The target was demethylmenaquinone methyltransferase, possibly a single domain of it, and the binder was a 125-residue nanobody.

Target sequence: MTIDKSSASLMDKTYKNQRHFYDLTRKHYLFGRDHLIRNLSAPRGGTVLELGCGTGRNLIEAAKAYPSCKFFGVDISSQMLRTAEANIHKADLSHRIHLAQGDATRVDPFEKFGIETFDRVFFSYCVSMISPWEDALKNATKLLAKGGQLSLVDFGQQERLPGFFKLLLEKWLSRFHVTPRPNLQQVMSDLAQANSAKLRFLPLYRGYACYAELDSSFYTRFMEKPAHHDLLETQNESHREIRKAG

Starting nanobody: QVQLQESGGGLVQAGGSLRLSCAASGRTDGILTVGWFRQAPGKEREFVATIFWSDGSTYYTDSVKGRFTISRDNAKNTVYLQMNSLKPDDTAVYYCAALIYDEGDPDGGGLEVYWGQGTQVTVSS

Folding the sequences together gives this model.
Amino acid sequence: MTIDKSSASLMDKTYKNQRHFYDLTRKHYLFGRDHLIRNLSAPRGGTVLELGCGTGRNLIEAAKAYPSCKFFGVDISSQMLRTAEANIHKADLSHRIHLAQGDATRVDPFEKFGIETFDRVFFSYCVSMISPWEDALKNATKLLAKGGQLSLVDFGQQERLPGFFKLLLEKWLSRFHVTPRPNLQQVMSDLAQANSAKLRFLPLYRGYACYAELDSSFYTRFMEKPAHHDLLETQNESHREIRKAG
Amino acid sequence: QVQLQESGGGLVQAGGSLRLSCAASGRTDGILTVGWFRQAPGKEREFVATIFWSDGSTYYTDSVKGRFTISRDNAKNTVYLQMNSLKPDDTAVYYCAALIYDEGDPDGGGLEVYWGQGTQVTVSS
């Protein structure tokens, strides 16, 4: 991945706004992150990637909740990553959490970590901060291991809050270049269909936040990669083993 | 639980001023916003002004901009609405409302709107 000089200037401004926003909201405004971590359900010994990991808060909490797993984080801001490394070191988790600088829309984890796919990939309060957010979500689906799960939590649409609040929240967030995505559910639904995966989409906190989970654990369709013909034969043999229980 | 208590309403001549107070008590450590709404007889409750707790940003409905000022005293968990250049159209019951994170289940709530009982403001011609 190459960052040109105009992208570096945007990255510096984006980091300043993100840091300022996180400083203002640290404890009380980014709801649902613990809900996301509980629902990762990472398999024993599994691998977990956070895109837009910031200061590493979620990676640290997830590493505590899933002690047999390895964790990976990507963020475009080198300053965020330096803070994350310090936080991870202080938590004595440097051996289980690995960080790299990268653009969520195109990061190649093999180049960064020697790993092509992950059992769990997630975003937390960063889809609203990434201008090409649809590309970031699409890239994330390509990073899922077979049977993997993509999940996210972000600002929702305030469906069960007073109607004026949506306008006020959007005005307030725009000062920090944070844009709740009104079509997030539709984009996630399209991605689930394209990947033969199941989507679960939940408004949280009366719609202040939303949680989305794209689960590919029952993925059996041939048509998504050139080698699917061989894969189907293997999966059909596995499903035929199940028929003896019936 | 959170309780909101408004005070400062009353009768005032057109062009005059009033200062409303909203004192929050109980569990207040999750406040996101506190604001003022008003309801004139026979009309729907309407938004007047709000303040975001984290950075003090303020927002106003158009009809009160330049005349009303919302402010807060974080030490007392109190929000004020200074109302200047009052007009008869400002006559209403004024309600304080707070949006507060509550430690409940995120699927069942966990972010709640609390309302005060209201205070009457009457502006005579």

Numbering runs sequentially along each chain, with no antibody scheme applied. The target's site combined helical residues, including F164, F165, L168, W172 and R175, with loop residues such as Y29, F31, Y205 and R206. All structures and outcomes here came from computational prediction, and none was confirmed by experiment.

## Step 1: positions 32 and 55

Swapping L to V at position 32 in CDR1 and D to V at position 55 in CDR2 made the design rank worse. L32 had rested against target Y29 and F31, while D55 had hydrogen-bonded to target W172 and formed a salt bridge with R175. Valine shortens the first side chain and cannot make the second's polar bonds. Either could have mattered, but the variant could not be placed reliably, and the starting design remained the running best.

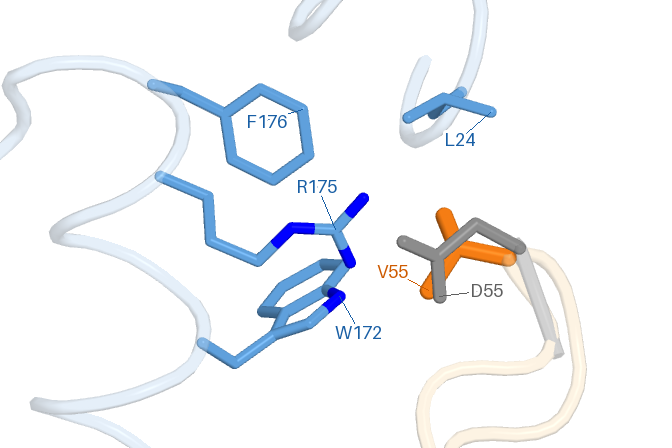
D to V at position 55, overlaid on the earlier pose, with the old side chain gray, the new one orange and target L24, W172 and R175 blue. These views use one predicted model apiece and draw its polar contacts as dashes; the text counts only contacts that most of the models share.

## Step 2: positions 55 and 107

Computed binding went up with D to E at both position 55 and position 107. E55 kept its bonds to target W172 and R175 and added packing and a backbone hydrogen bond with Y29. In CDR3, D107 had only grazed the target, whereas E107 hydrogen-bonded to H35, made a backbone hydrogen bond with R160 and lay against L202. An extra methylene probably gave these acids useful reach, though their contributions could not be separated. Both entered the running best.

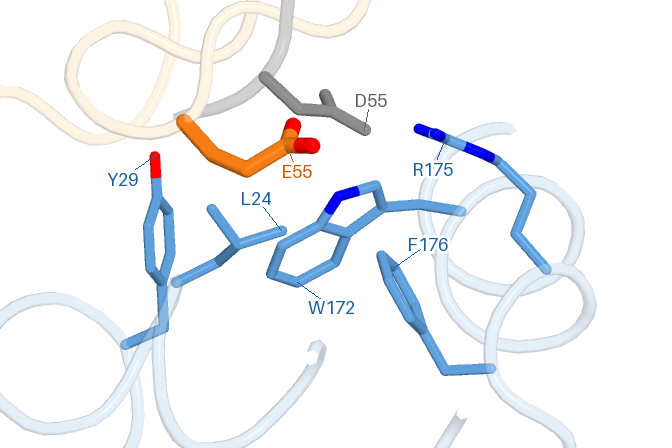
D to E at position 55, with target L24, Y29, W172 and R175.

## Step 3: position 32

With L to F at position 32, the design ranked about the same. The ring touched the same target residues as the leucine had: Y29, F31, F165 and Y208. The added bulk found no new partner, and L32 stayed.

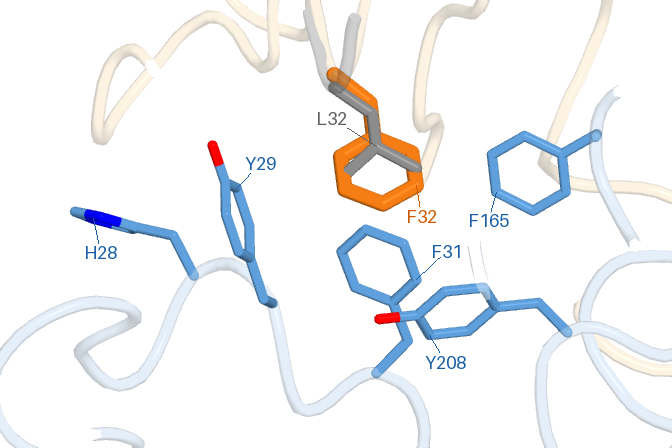
L to F at position 32, among target Y29, F31, F165 and Y208.

## Step 4: position 111

The swap of L to N at position 111 was predicted to diminish binding sharply. This CDR3 leucine had nestled among target L161, Y205 and Y208, its backbone hydrogen-bonded to R206. The variant had no dependable pose, but a polar amide is plausibly a poor match for such hydrophobic neighbours. Leucine was retained.

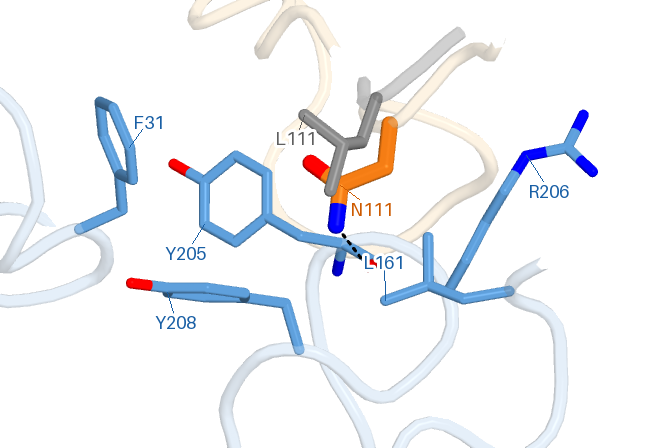
L to N at position 111, with target L161, Y205, R206 and Y208.

## Step 5: positions 52 and 111

Combining F to G at position 52 with L to F at position 111 gave a design expected to be a much weaker binder. Glycine removed the CDR2 ring that had met target Y29 and W172, while phenylalanine may have crowded the leucine's space beside target L161, Y205 and Y208. The binding arrangement was uncertain, and neither swap could be blamed alone. Both were dropped.

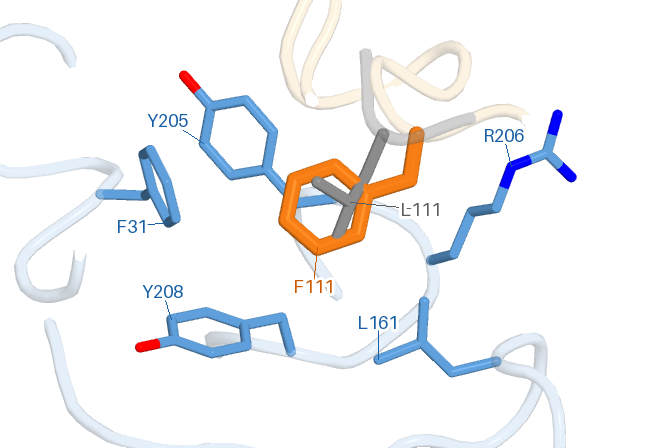
L to F at position 111, with target F31, L161, Y205 and Y208.

## Step 6: position 99

Computed binding went down steeply after L to R at position 99. L99, in CDR3, had leaned on target F165. No trustworthy pose emerged, although a long, charged side chain would probably be costly to bury on this hydrophobic patch. The running best was unchanged.

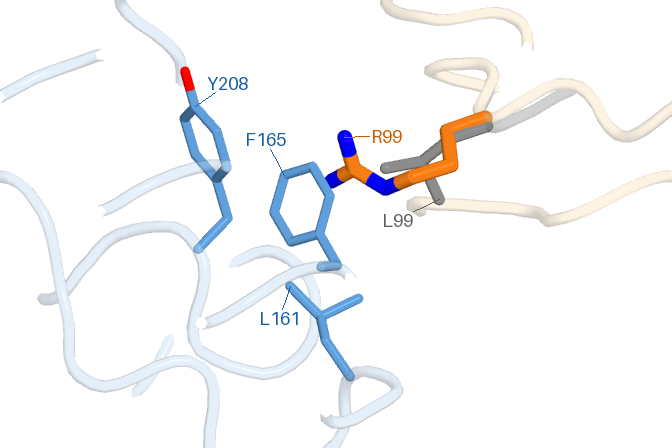
L to R at position 99, overlaid on the earlier pose near target L161, F165 and Y208.

## Step 7: positions 52 and 112

A variant with F to I at position 52 and E to M at position 112 ranked far worse. Isoleucine is hydrophobic but lacks the flat face that F52 had offered target Y29 and W172. Methionine cannot reproduce the salt bridge from E112, in CDR3, to target R206. Either loss might explain the result, though no convincing pose was available to show it. Neither swap was kept.

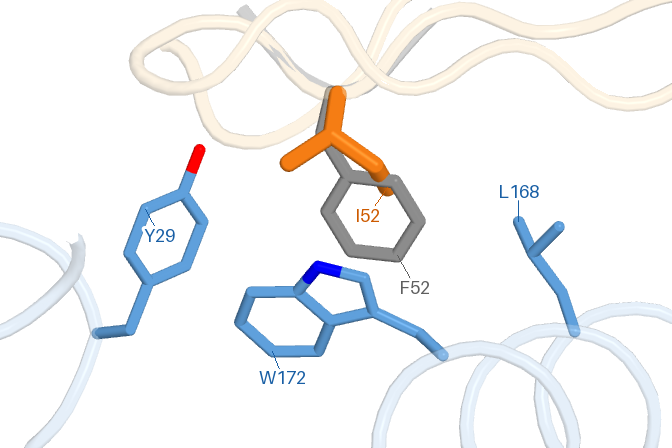
F to I at position 52, overlaid on the earlier pose beside target Y29, L168 and W172.

## Step 8: positions 33 and 54

Together, T to I at position 33 and S to R at position 54 were predicted to boost binding. T33 in CDR1 had made no consistent contact, but I33 reached target F165 and L169. R54 in CDR2 kept the serine's packing on target H28 and Y29 and its backbone hydrogen bond to Y29. Binder F52 also gained target L169, and binder V113 gained F165. Fuller coverage of the hydrophobic helix seemed the likeliest explanation, although neither swap was tested alone. Both were carried forward.

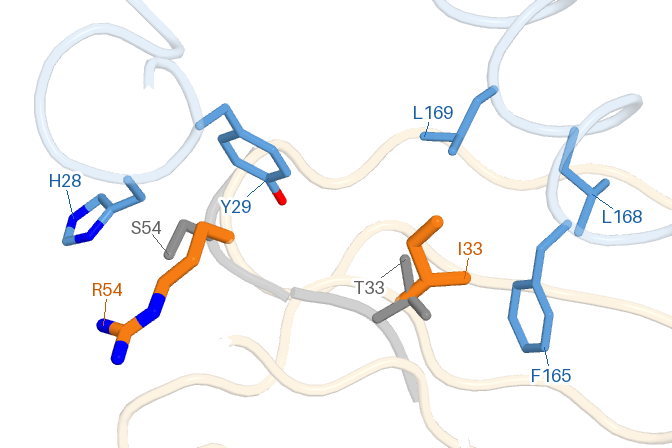
T to I at position 33 and S to R at position 54, with target H28, Y29, F165 and L169.

## Step 9: position 32

Tried on this updated running best, L to F at position 32 ranked better. L32 had touched target Y29 and F31, and F32 extended that to L169, W172 and Y208. This apparently outweighed the loss of its backbone hydrogen bond to Y29 and of packing by binder R54 on Y29 and binder E55 on W172. The same swap had been neutral in step 3, so the changes at 33 and 54 may have altered how the ring could sit. F32 joined the running best.

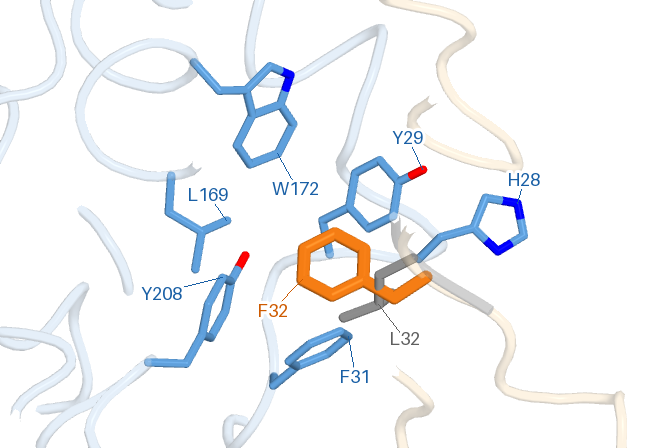
L to F at position 32, among target Y29, F31, L169, W172 and Y208.

## Step 10: positions 32 and 54

Reverting F to L at position 32 and R to S at position 54 produced what was expected to be a weaker binder. Leucine lost target L169 and W172, although S54 recovered packing on target Y29 and binder E55 on W172. This fitted the value of the ring seen in step 9 but left the arginine's own role unsettled. F32 and R54 stayed.

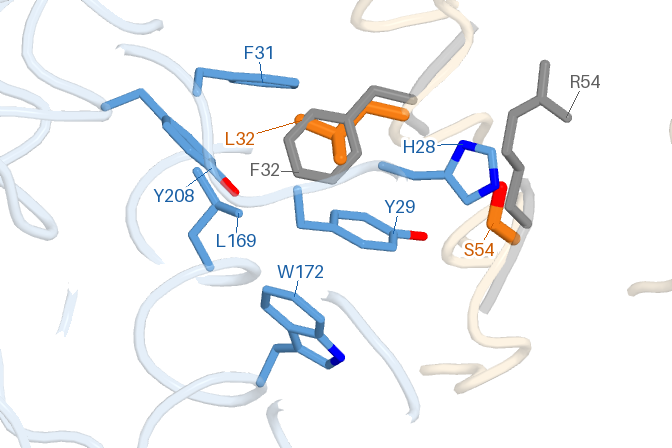
F to L at position 32 and R to S at position 54, with target H28, Y29, L169 and W172.

## Step 11: positions 112 and 113

Computed binding held roughly level with E to D at position 112 and V to P at position 113. The shorter acid still paired with target R206. Proline kept the valine's contact with target P162 but lost F165, perhaps offset by new packing of binder L99 on L161 and binder L111 on F31. The pair was not adopted.

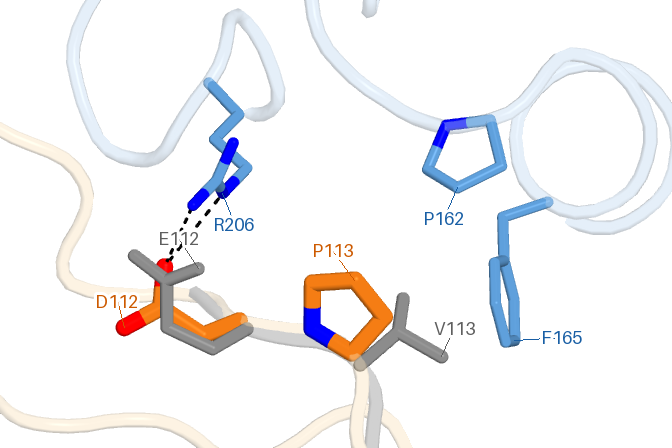
E to D at position 112 and V to P at position 113, with target P162, F165 and R206.

## Step 12: positions 59 and 109

The design ranked worse with Y to M at position 59 and G to A at position 109. In CDR2, methionine still covered target L168, K171, W172 and R175, but lost the tyrosine's hydrogen bond to R175. In CDR3, G109 had bonded backbone to backbone with target Y205, whereas A109 merely brushed R206. Either loss could have been responsible, and a new backbone hydrogen bond from binder E103 to Y205 evidently did not compensate. Both swaps were discarded.

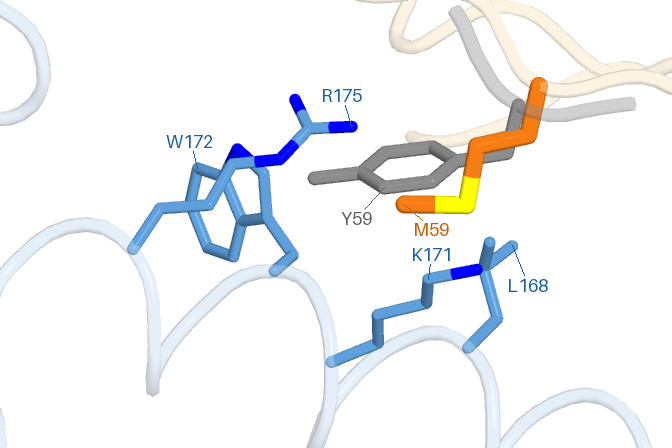
Y to M at position 59, against target L168, K171, W172 and R175.

## Step 13: position 100

Changing I to V at position 100 left computed binding essentially unchanged. Neither side chain at this CDR3 position made lasting contact with the target, so losing a methyl group presumably mattered little. I100 remained.

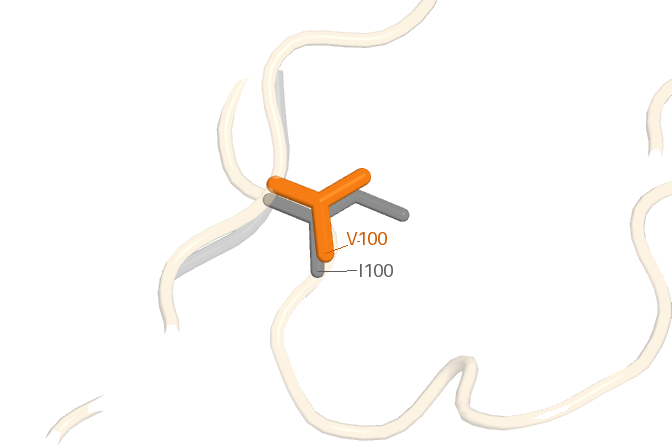
I to V at position 100, with no target residue close enough to draw.

## Step 14: positions 104 and 112

G to D at position 104, paired with E to D at position 112, ranked about level with the running best. Position 104 in CDR3 had no regular target contact before or after, and D112 again preserved the salt bridge to target R206. Either acid length seemed adequate there. Neither swap was taken forward.

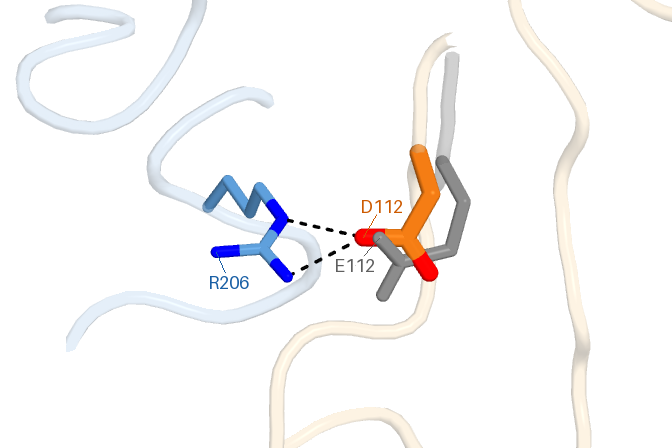
E to D at position 112, beside target R206.

## Step 15: position 52

On its own, F to N at position 52 was predicted to diminish binding greatly. F52 had covered target L168, L169 and W172, and asparagine traded all three for packing and a hydrogen bond with Y29. Binder I33 lost target L168, binder T50 lost F164 and binder E55 lost its backbone bond to Y29, though binder F47 gained L168. The ring probably anchored this part of the interface, consistent with steps 5 and 7. F52 was kept.

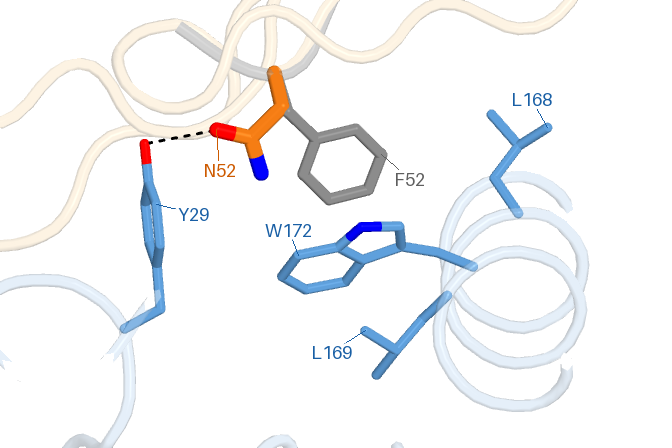
F to N at position 52, with target Y29, L168, L169 and W172.

## The final design

The best design overall came from step 9 and differed from the start at F32, I33, R54, E55 and E107. It ranked far better than the start, and its interface was predicted with confidence.

Final nanobody: QVQLQESGGGLVQAGGSLRLSCAASGRTDGIFIVGWFRQAPGKEREFVATIFWREGSTYYTDSVKGRFTISRDNAKNTVYLQMNSLKPDDTAVYYCAALIYDEGDPEGGGLEVYWGQGTQVTVSS

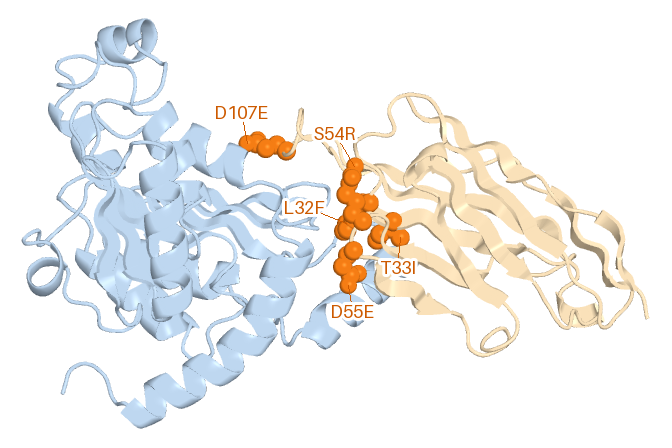
The whole final complex, with the target pale blue, the binder pale orange and side chains that differ from the start as orange spheres.

## What this target wants

The predictions favored broad hydrophobic coverage of the target helix carrying F164, F165, L168, L169 and W172, and of the nearby aromatic loop residues. Single swaps gave the clearest support to the binder's F52, L99 and L111, and to F32 once I33 and R54 were present. I33 arrived in a favorable pair, and framework F37 and F47 covered target F164 but were never varied.

Around this core, the favored designs had binder E55 bonding to target W172, Y59 to R175, E107 to H35 and R200, and an acid at 112 facing R206, while the backbones of binder P106 and G109 held target Y205. Those varied were changed only in pairs, so their individual worth is less certain. Binder positions 100 and 104 tolerated the changes tried.

Above all, the predictions argued against polar or charged replacements at binder positions 52, 99 and 111. More tentatively, they disfavored removing the acids at 55 and 112, or giving up the hydrogen bonds at 59 and 109.